The site on the YtxH domain-containing protein posed a problem of mixed chemistry: its helices placed acidic and polar side chains beside aliphatic and aromatic ones. A binder had to cover the nonpolar surface without burying charged groups that lacked a partner. Every structure and binding outcome described here was computed rather than measured.

Target sequence: MASIRDLKKNVNDVLGNIIDAVYIVEATSGNKVSKEGEKIIDDAIGTFDELITKINQKKVENRKAHLKEVRDDLEKKATALVEKVNALGE

Starting nanobody (VHH): EVQLVESGGGLVKPGGSLRLSCAASGRTSGLRNMAWFRQAPGKEREFVSAIDPYGRTKYADSVKGRFTISRDNAKNSLYLQMNSLRAEDTAVYYCAASDSIGLPSLPEGYDYWGQGTLVTVSS

Co-folded model of the target and the binder:
């Protein structure tokens, strides 16, 4: 089972890769990110905060189920953000 | 691997200024976030400031307006300009770096850490 540190690192890396992808897609404008790109970055940061807060919750009945819920939430939200990044690529 | 070496710490009077430096060496081409954390005696390590390769910065509320982070990609160096220093800024300051973009204040997101440089603010 991955440690809480490993899960936090994974959340960080997944959402960080999305932010990096926004910059890569829009890099031709001298690192200036579009308003749409900024929204994706802000949503990714908000997702960071939400998921880290969930991971740090102390009063949970079933920690394994709670952390699985975090992983599932990460997957759902990351998938939606990736779709938005793909839309920028046009 | 990446190695980080901090310098510039010392004794300074309240209201004074110091500039910390962090030199990165090794396989630095993949570095993304760079940050400063600090640890005061008897306290837990806390986030101070971070900067990503795109120039986005973040500051802890306790240092906003007094500290300025910057980096020099050509020299693989990170800097922290500390102005209007207070006794509560006394701490060992650590340079940190990551191979990924992420939440800048999350210590678990940083892969490499320096050994620290001591800043003492005392009259």
């Amino acid at each position: 089972m991955a440690s809480i540190r490993d899960l936090k690192k994974n959340v960080n890396d997944v959402l960080g890769n999305i932010i990096d992808a926004v910059y890569i897609v829009e890099a031709t404008s001298g690192n200036k990110v579009s308003k749409e790109g900024e929204k994706i970055i802000d949503d990714a940061i908000g997702t960071f905060d939400e998921l880290i807060t969930k991971i740090n919750q102390k009063k949970v009945e079933n920690r394994k189920a709670h952390l699985k819920e975090v992983r599932d939430d990460l997957e759902k939200k990351a998938t939606a953000l990736v779709e938005k990044v793909n839309a920028l690529g046009e | 691997e990446v190695q980080l070496v901090e310098s510039g710490g010392g004794l300074v009077k309240p209201g004074g200024s110091l500039r910390l430096s962090c030199a990165a060496s090794g396989r630095t081409s993949g570095l993304r976030n760079m940050a400063w954390f600090r640890q005061a005696p008897g306290k837990e390590r806390e986030f101070v400031s971070a900067i990503d390769p795109y120039g986005r910065t973040k500051y802890a509320d306790s240092v906003k307006g007094r500290f300025t982070i910057s980096r020099d990609n050509a020299k693989n160096s990170l800097y922290l300009q500390m102005n209007s220093l207070r006794a509560e800024d006394t701490a060992v300051y650590y340079c940190a770096a990551s191979d990924s973009i992420g939440l800048p204040s999350l210590p678990e997101g940083y892969d490499y850490w320096g050994q620290g440089t001591l800043v003492t603010v005392s009259s």

Residues were numbered sequentially along each chain, not by an antibody scheme, and belong to the nanobody unless marked as the target's. Each trial mutated the best design so far, called the parent.

All three binding loops met the target in the starting model. R32 in CDR1 formed a salt bridge with target D20. In CDR2, Y54 hydrogen-bonded to the same aspartate and, with R56, lay against target Y23. In CDR3, I101 covered target G16, I19 and D20, while E108 and D111 paired with target K8 and K9, respectively.

Trial 1 combined R32P in CDR1 with R56K in CDR2 and ranked far lower than the parent. The variant could not be placed reliably on the target. Proline cannot reproduce the salt bridge to target D20, a plausible cost, although the lysine's share was not isolated.

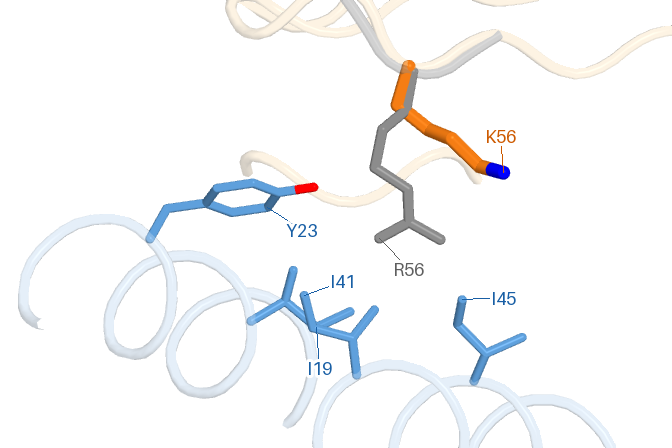
R56K is overlaid on the parent's pose near target Y23 and I41, with the old side chain gray, the new one orange and target residues blue. Each close-up shows one of several predicted models, with close polar atoms joined by dashes; some don't hold up in repeat predictions, and the text doesn't count them.

In trial 2, Y54R/E108Y weakened predicted binding. These mutations replaced the CDR2 ring that met target D20 and Y23 and the CDR3 carboxylate paired with target K8. The model was too uncertain to show substitute contacts.

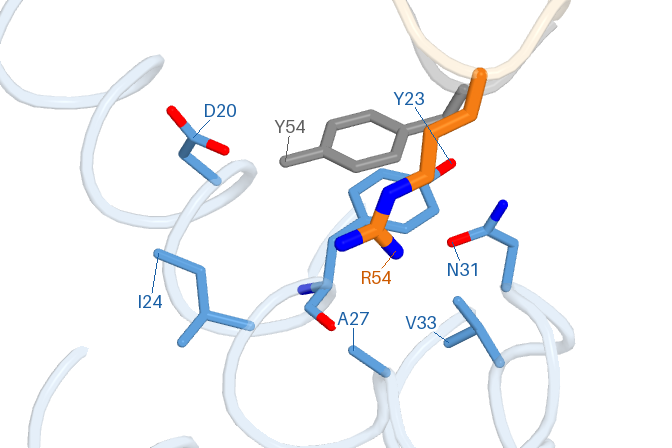
Y54R is overlaid on the parent's pose beside target D20 and Y23.

Trial 3, R56Y/E108I, was expected to reduce affinity greatly. R56 had rested on target Y23, and isoleucine could not maintain the ion pair between E108 and target K8. Without a dependable binding mode, the cause remained open.

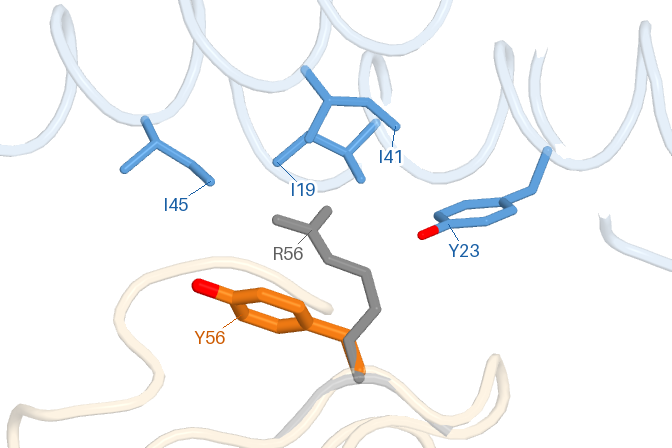
R56Y is overlaid on the parent's pose near target I19, Y23 and I41.

Trial 4 introduced S100G/L103H into CDR3, and predicted binding was much stronger. S100 had hydrogen-bonded to target N12 and D13, whereas glycine only grazed the asparagine. L103 had contacted target F48 and made a backbone hydrogen bond to target N12; H103 made one to target D49 instead.

The nanobody also shifted, bringing R32 against target G16 and letting D52 hydrogen-bond to target Y23. R56 left that tyrosine, formed salt bridges with target E38 and D42, and touched target I41. I101 lay among target L15, G16, I19 and F48, and the backbones of D99 and I101 bonded to target N12. The gain probably reflected this broader rearrangement and could not be assigned to either mutation alone. Both were carried forward in the new parent.

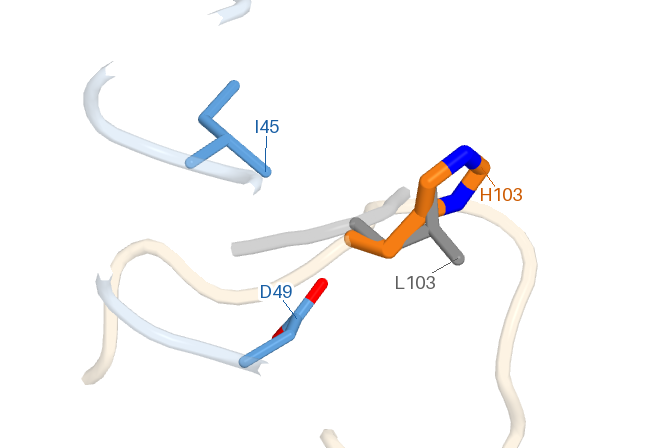
L103H is shown with target I45 and D49.

Trial 5 placed G102V/H103F in CDR3, with a strongly negative predicted effect. G102 had lightly touched target I45, F48 and D49, next to the H103 backbone bond. No reliable arrangement emerged; valine may have crowded the helix, or phenylalanine may have suited the nearby aspartate poorly.

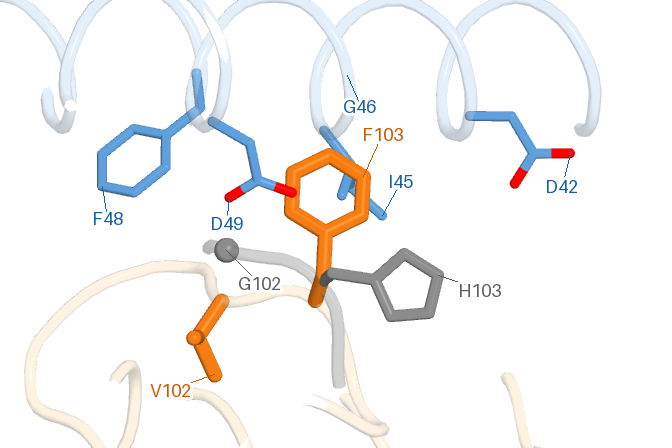
G102V/H103F is overlaid on the parent's pose near target I45, F48 and D49.

Trial 6, Y54R/L106K, ranked lower. Position 106 in CDR3 made no persistent contact before or after. R54 gave up the hydrogen bond to target D20, stayed on target Y23, and reached target E26, A27 and N31. As the nanobody moved, R56 traded target E38 and D42 for target E26, suggesting that the new salt bridges did not compensate for the old interactions.

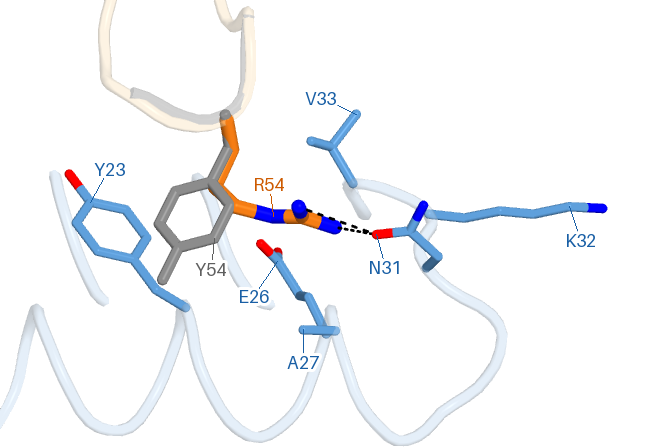
Y54R is shown with target Y23, E26, A27 and N31.

With I101Y/G102A in CDR3, trial 7 gave much weaker predicted binding. Tyrosine kept contact with target G16 and I19 but lost target L15 and F48 and the backbone bond to target N12, which A102 merely brushed. A flat, polar-tipped ring probably fitted this hydrophobic patch less well than isoleucine, though the added methyl at 102 may have contributed.

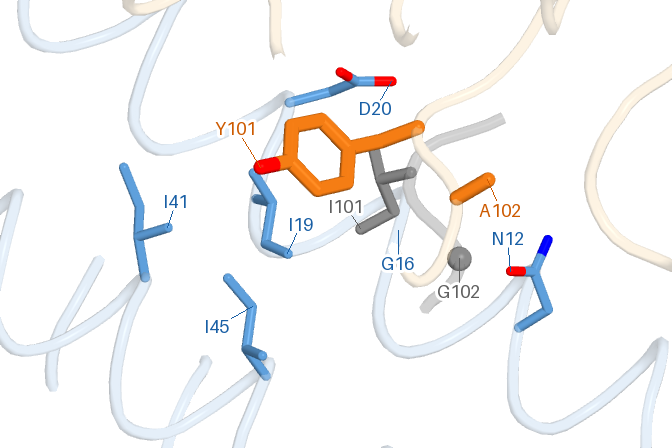
I101Y/G102A is shown with target N12, G16 and I19.

Trial 8 paired R56W in CDR2 with D99G in CDR3 and ranked far lower. Tryptophan lacked the charge that had engaged target E38 and D42, and glycine may have loosened the backbone that bonded to target N12. The variant's own contacts could not be established.

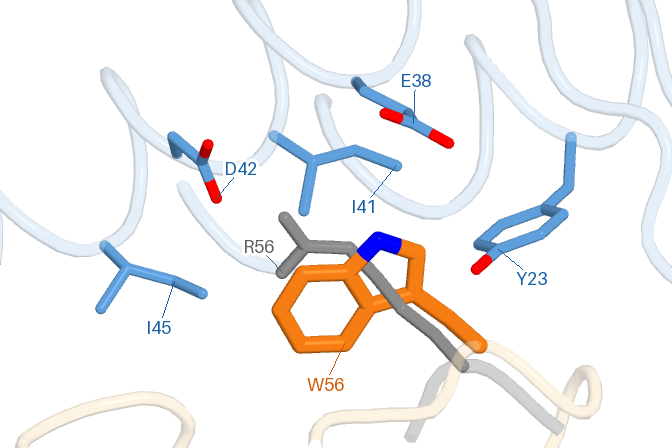
R56W is shown with target E38, I41 and D42.

For Y54N/G100N in trial 9, the expected loss of affinity was large. N54 still touched target Y23 but no longer bonded to target D20. N100 gained a hydrogen bond to target D13, yet the nanobody shifted, and D99 and I101 lost their backbone bonds to target N12. The new contact apparently did not repay these losses.

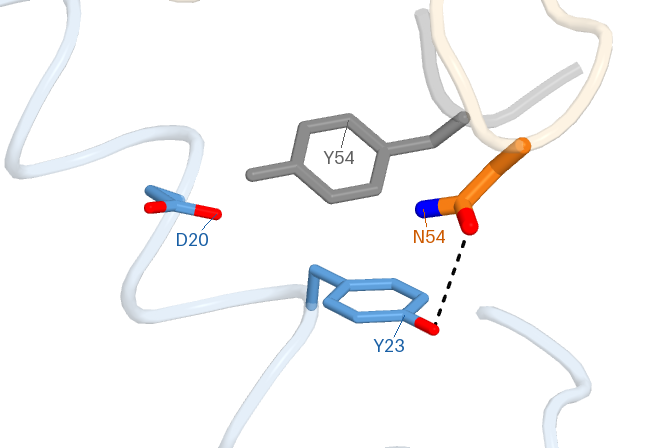
Y54N is shown with target D20 and Y23.

Trial 10 tested Y54D/I101V, and predicted binding was far weaker. No trustworthy placement was obtained. Aspartate at 54 may have been repelled by target D20, while valine offered less bulk for the patch that I101 had covered.

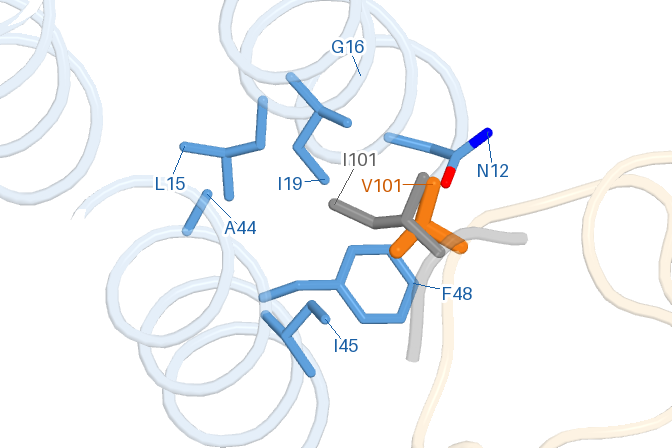
I101V is overlaid on the parent's pose among target L15, G16, I19 and F48.

In trial 11, R32N/I101Y had a large negative predicted effect. N32 lost the salt bridge to target D20 and found no lasting partner. Y101 contacted target G16, I19 and F48, with its backbone bond redirected from target N12 to target D20. In the shifted complex, Y54 also lost that aspartate and R56 lost target E38, so the disruption extended beyond the mutated positions.

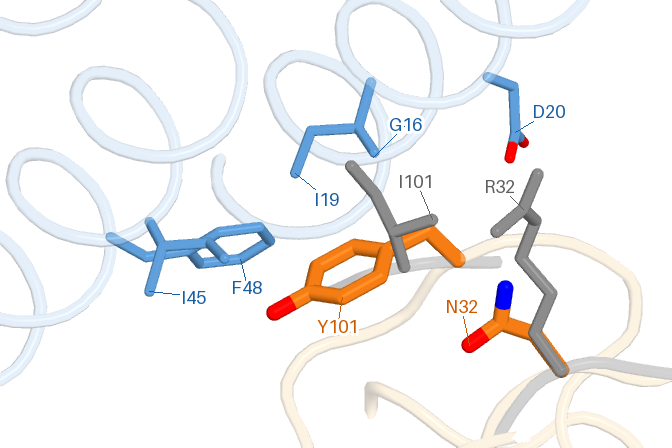
R32N/I101Y is shown with target G16, I19, D20 and F48.

Trial 12, Y54R/H103S, was expected to reduce affinity. R54 again turned from target D20 toward target E26 and N31, and R56 again lost target E38 and D42. Serine only skimmed target I45 and lacked the backbone bond to target D49. The resemblance to trial 6 suggested that Y54R drove the CDR2 rearrangement.

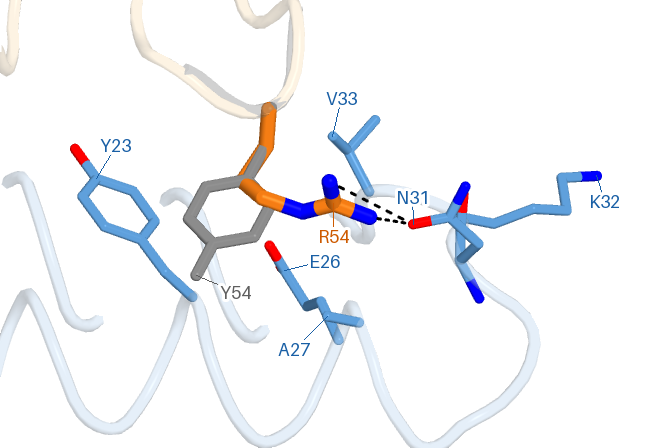
Y54R is shown beside target Y23, E26 and N31.

Trial 13 brought G100Y/I101T into CDR3 and ranked much lower. Y100 rested against target N12 more fully than glycine had. T101, however, retained only target G16 and I19, losing target L15, F48 and the backbone bond to target N12. Threonine was plausibly too small and polar for this patch.

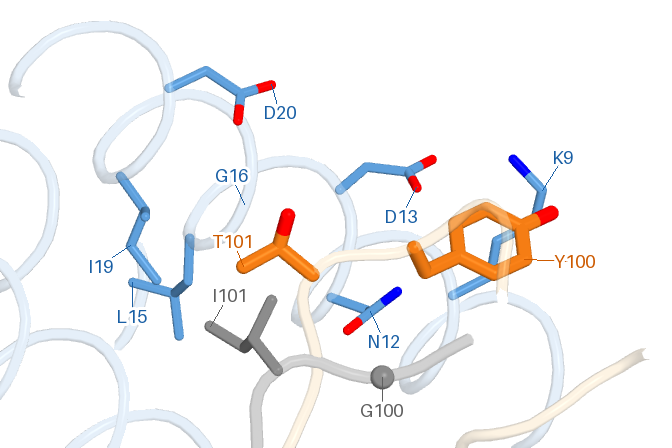
G100Y/I101T is shown with target N12, L15, G16 and I19.

In trial 14, the CDR2 mutations Y54H/R56E made predicted binding much weaker. Glutamate reversed the charge facing target E38 and D42, and histidine removed the hydroxyl available to target D20. Repulsion was a reasonable explanation, but the complex was too uncertain to confirm it.

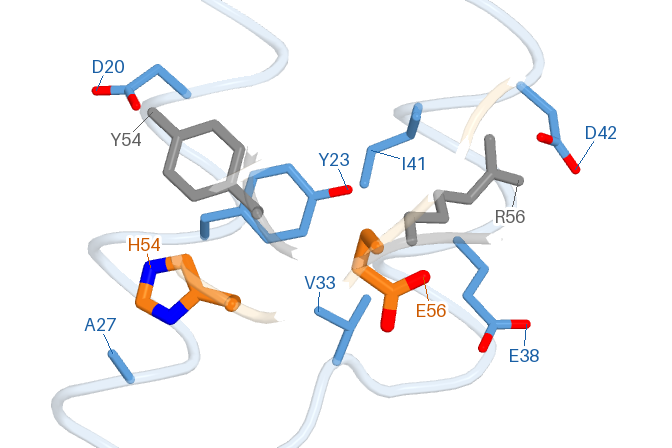
Y54H/R56E is shown with target D20, Y23, E38 and D42.

Trial 15, I101L/G102M in CDR3, ranked far lower and yielded no well-defined complex. Leucine preserved hydrophobicity but altered the branching against target L15, I19 and F48, while methionine added bulk where glycine had lain close to the helix. Either could have spoiled the fit.

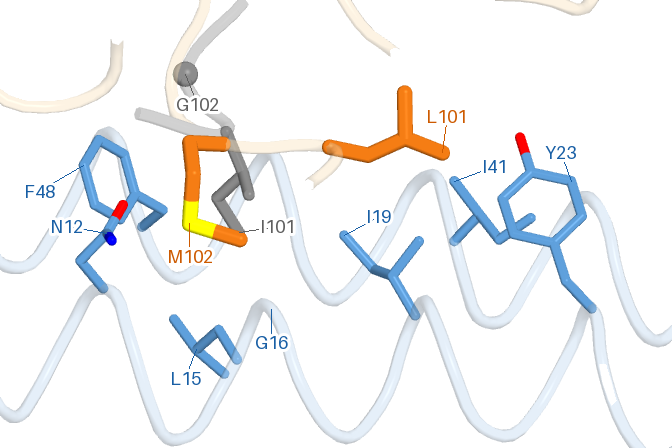
I101L/G102M is overlaid on the parent's pose near target L15, I19 and F48.

Trial 16 introduced G100D/Y110F into CDR3, and the predicted effect was positive. Where glycine had hardly reached target N12, aspartate lay against both target N12 and F48, and R32 gained a hydrogen bond to the backbone of target G16. Neither aromatic residue at 110 made sustained contact. The contacts therefore pointed to position 100, although an indirect effect of F110 could not be excluded. Both mutations were kept.

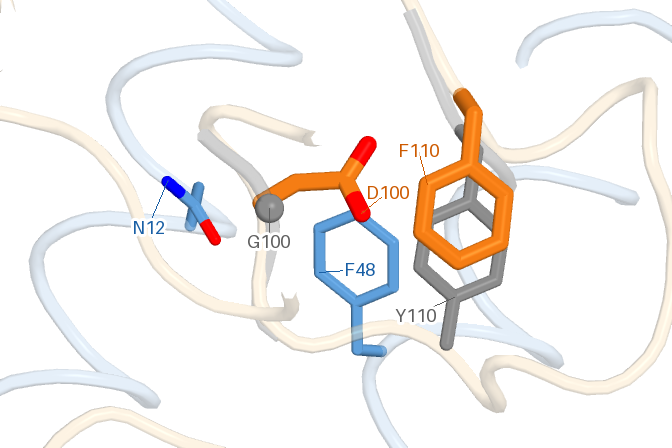
G100D/Y110F is shown with target N12 and F48.

This variant was the best overall. It differed from the start by S100D/L103H/Y110F, ranked far higher, and had a confidently modelled interface in which H103 lay against target I45 and D49 and hydrogen-bonded to the latter.

Final nanobody: EVQLVESGGGLVKPGGSLRLSCAASGRTSGLRNMAWFRQAPGKEREFVSAIDPYGRTKYADSVKGRFTISRDNAKNSLYLQMNSLRAEDTAVYYCAASDDIGHPSLPEGFDYWGQGTLVTVSS

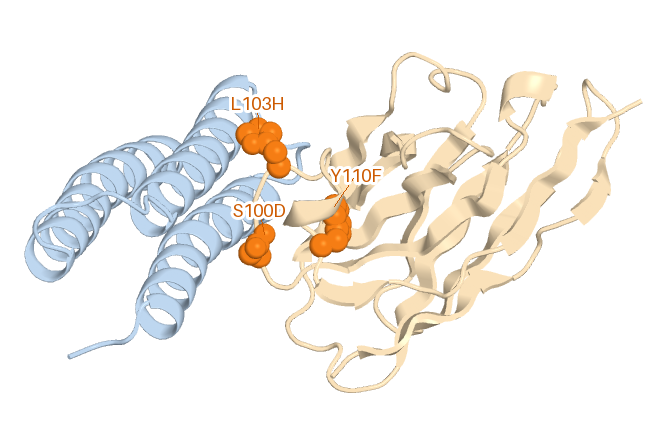
The whole final complex is shown with the target pale blue, the nanobody pale orange and side chains that differ from the start as orange spheres.

Taken together, the predictions favored a hydrophobic anchor surrounded by partners for the target's acids. Isoleucine at 101 covered target L15, G16, I19 and F48. Arginine at 32 and tyrosine at 54 shared target D20, with the tyrosine ring on target Y23, while arginine at 56 engaged target E38 and D42 and histidine at 103 met target D49. The preferred CDR3 carried aspartate at 100 and glycine at 102, with the backbones of 99 and 101 bonded to target N12.

The predictions disfavored removing either arginine, placing acids at 54 or 56, enlarging G102, and replacing Y54 or I101, even with a close relative. Because the mutations came in pairs, these preferences remained inferences about individual positions. They suggested that new contacts were worth adding when they left this network intact.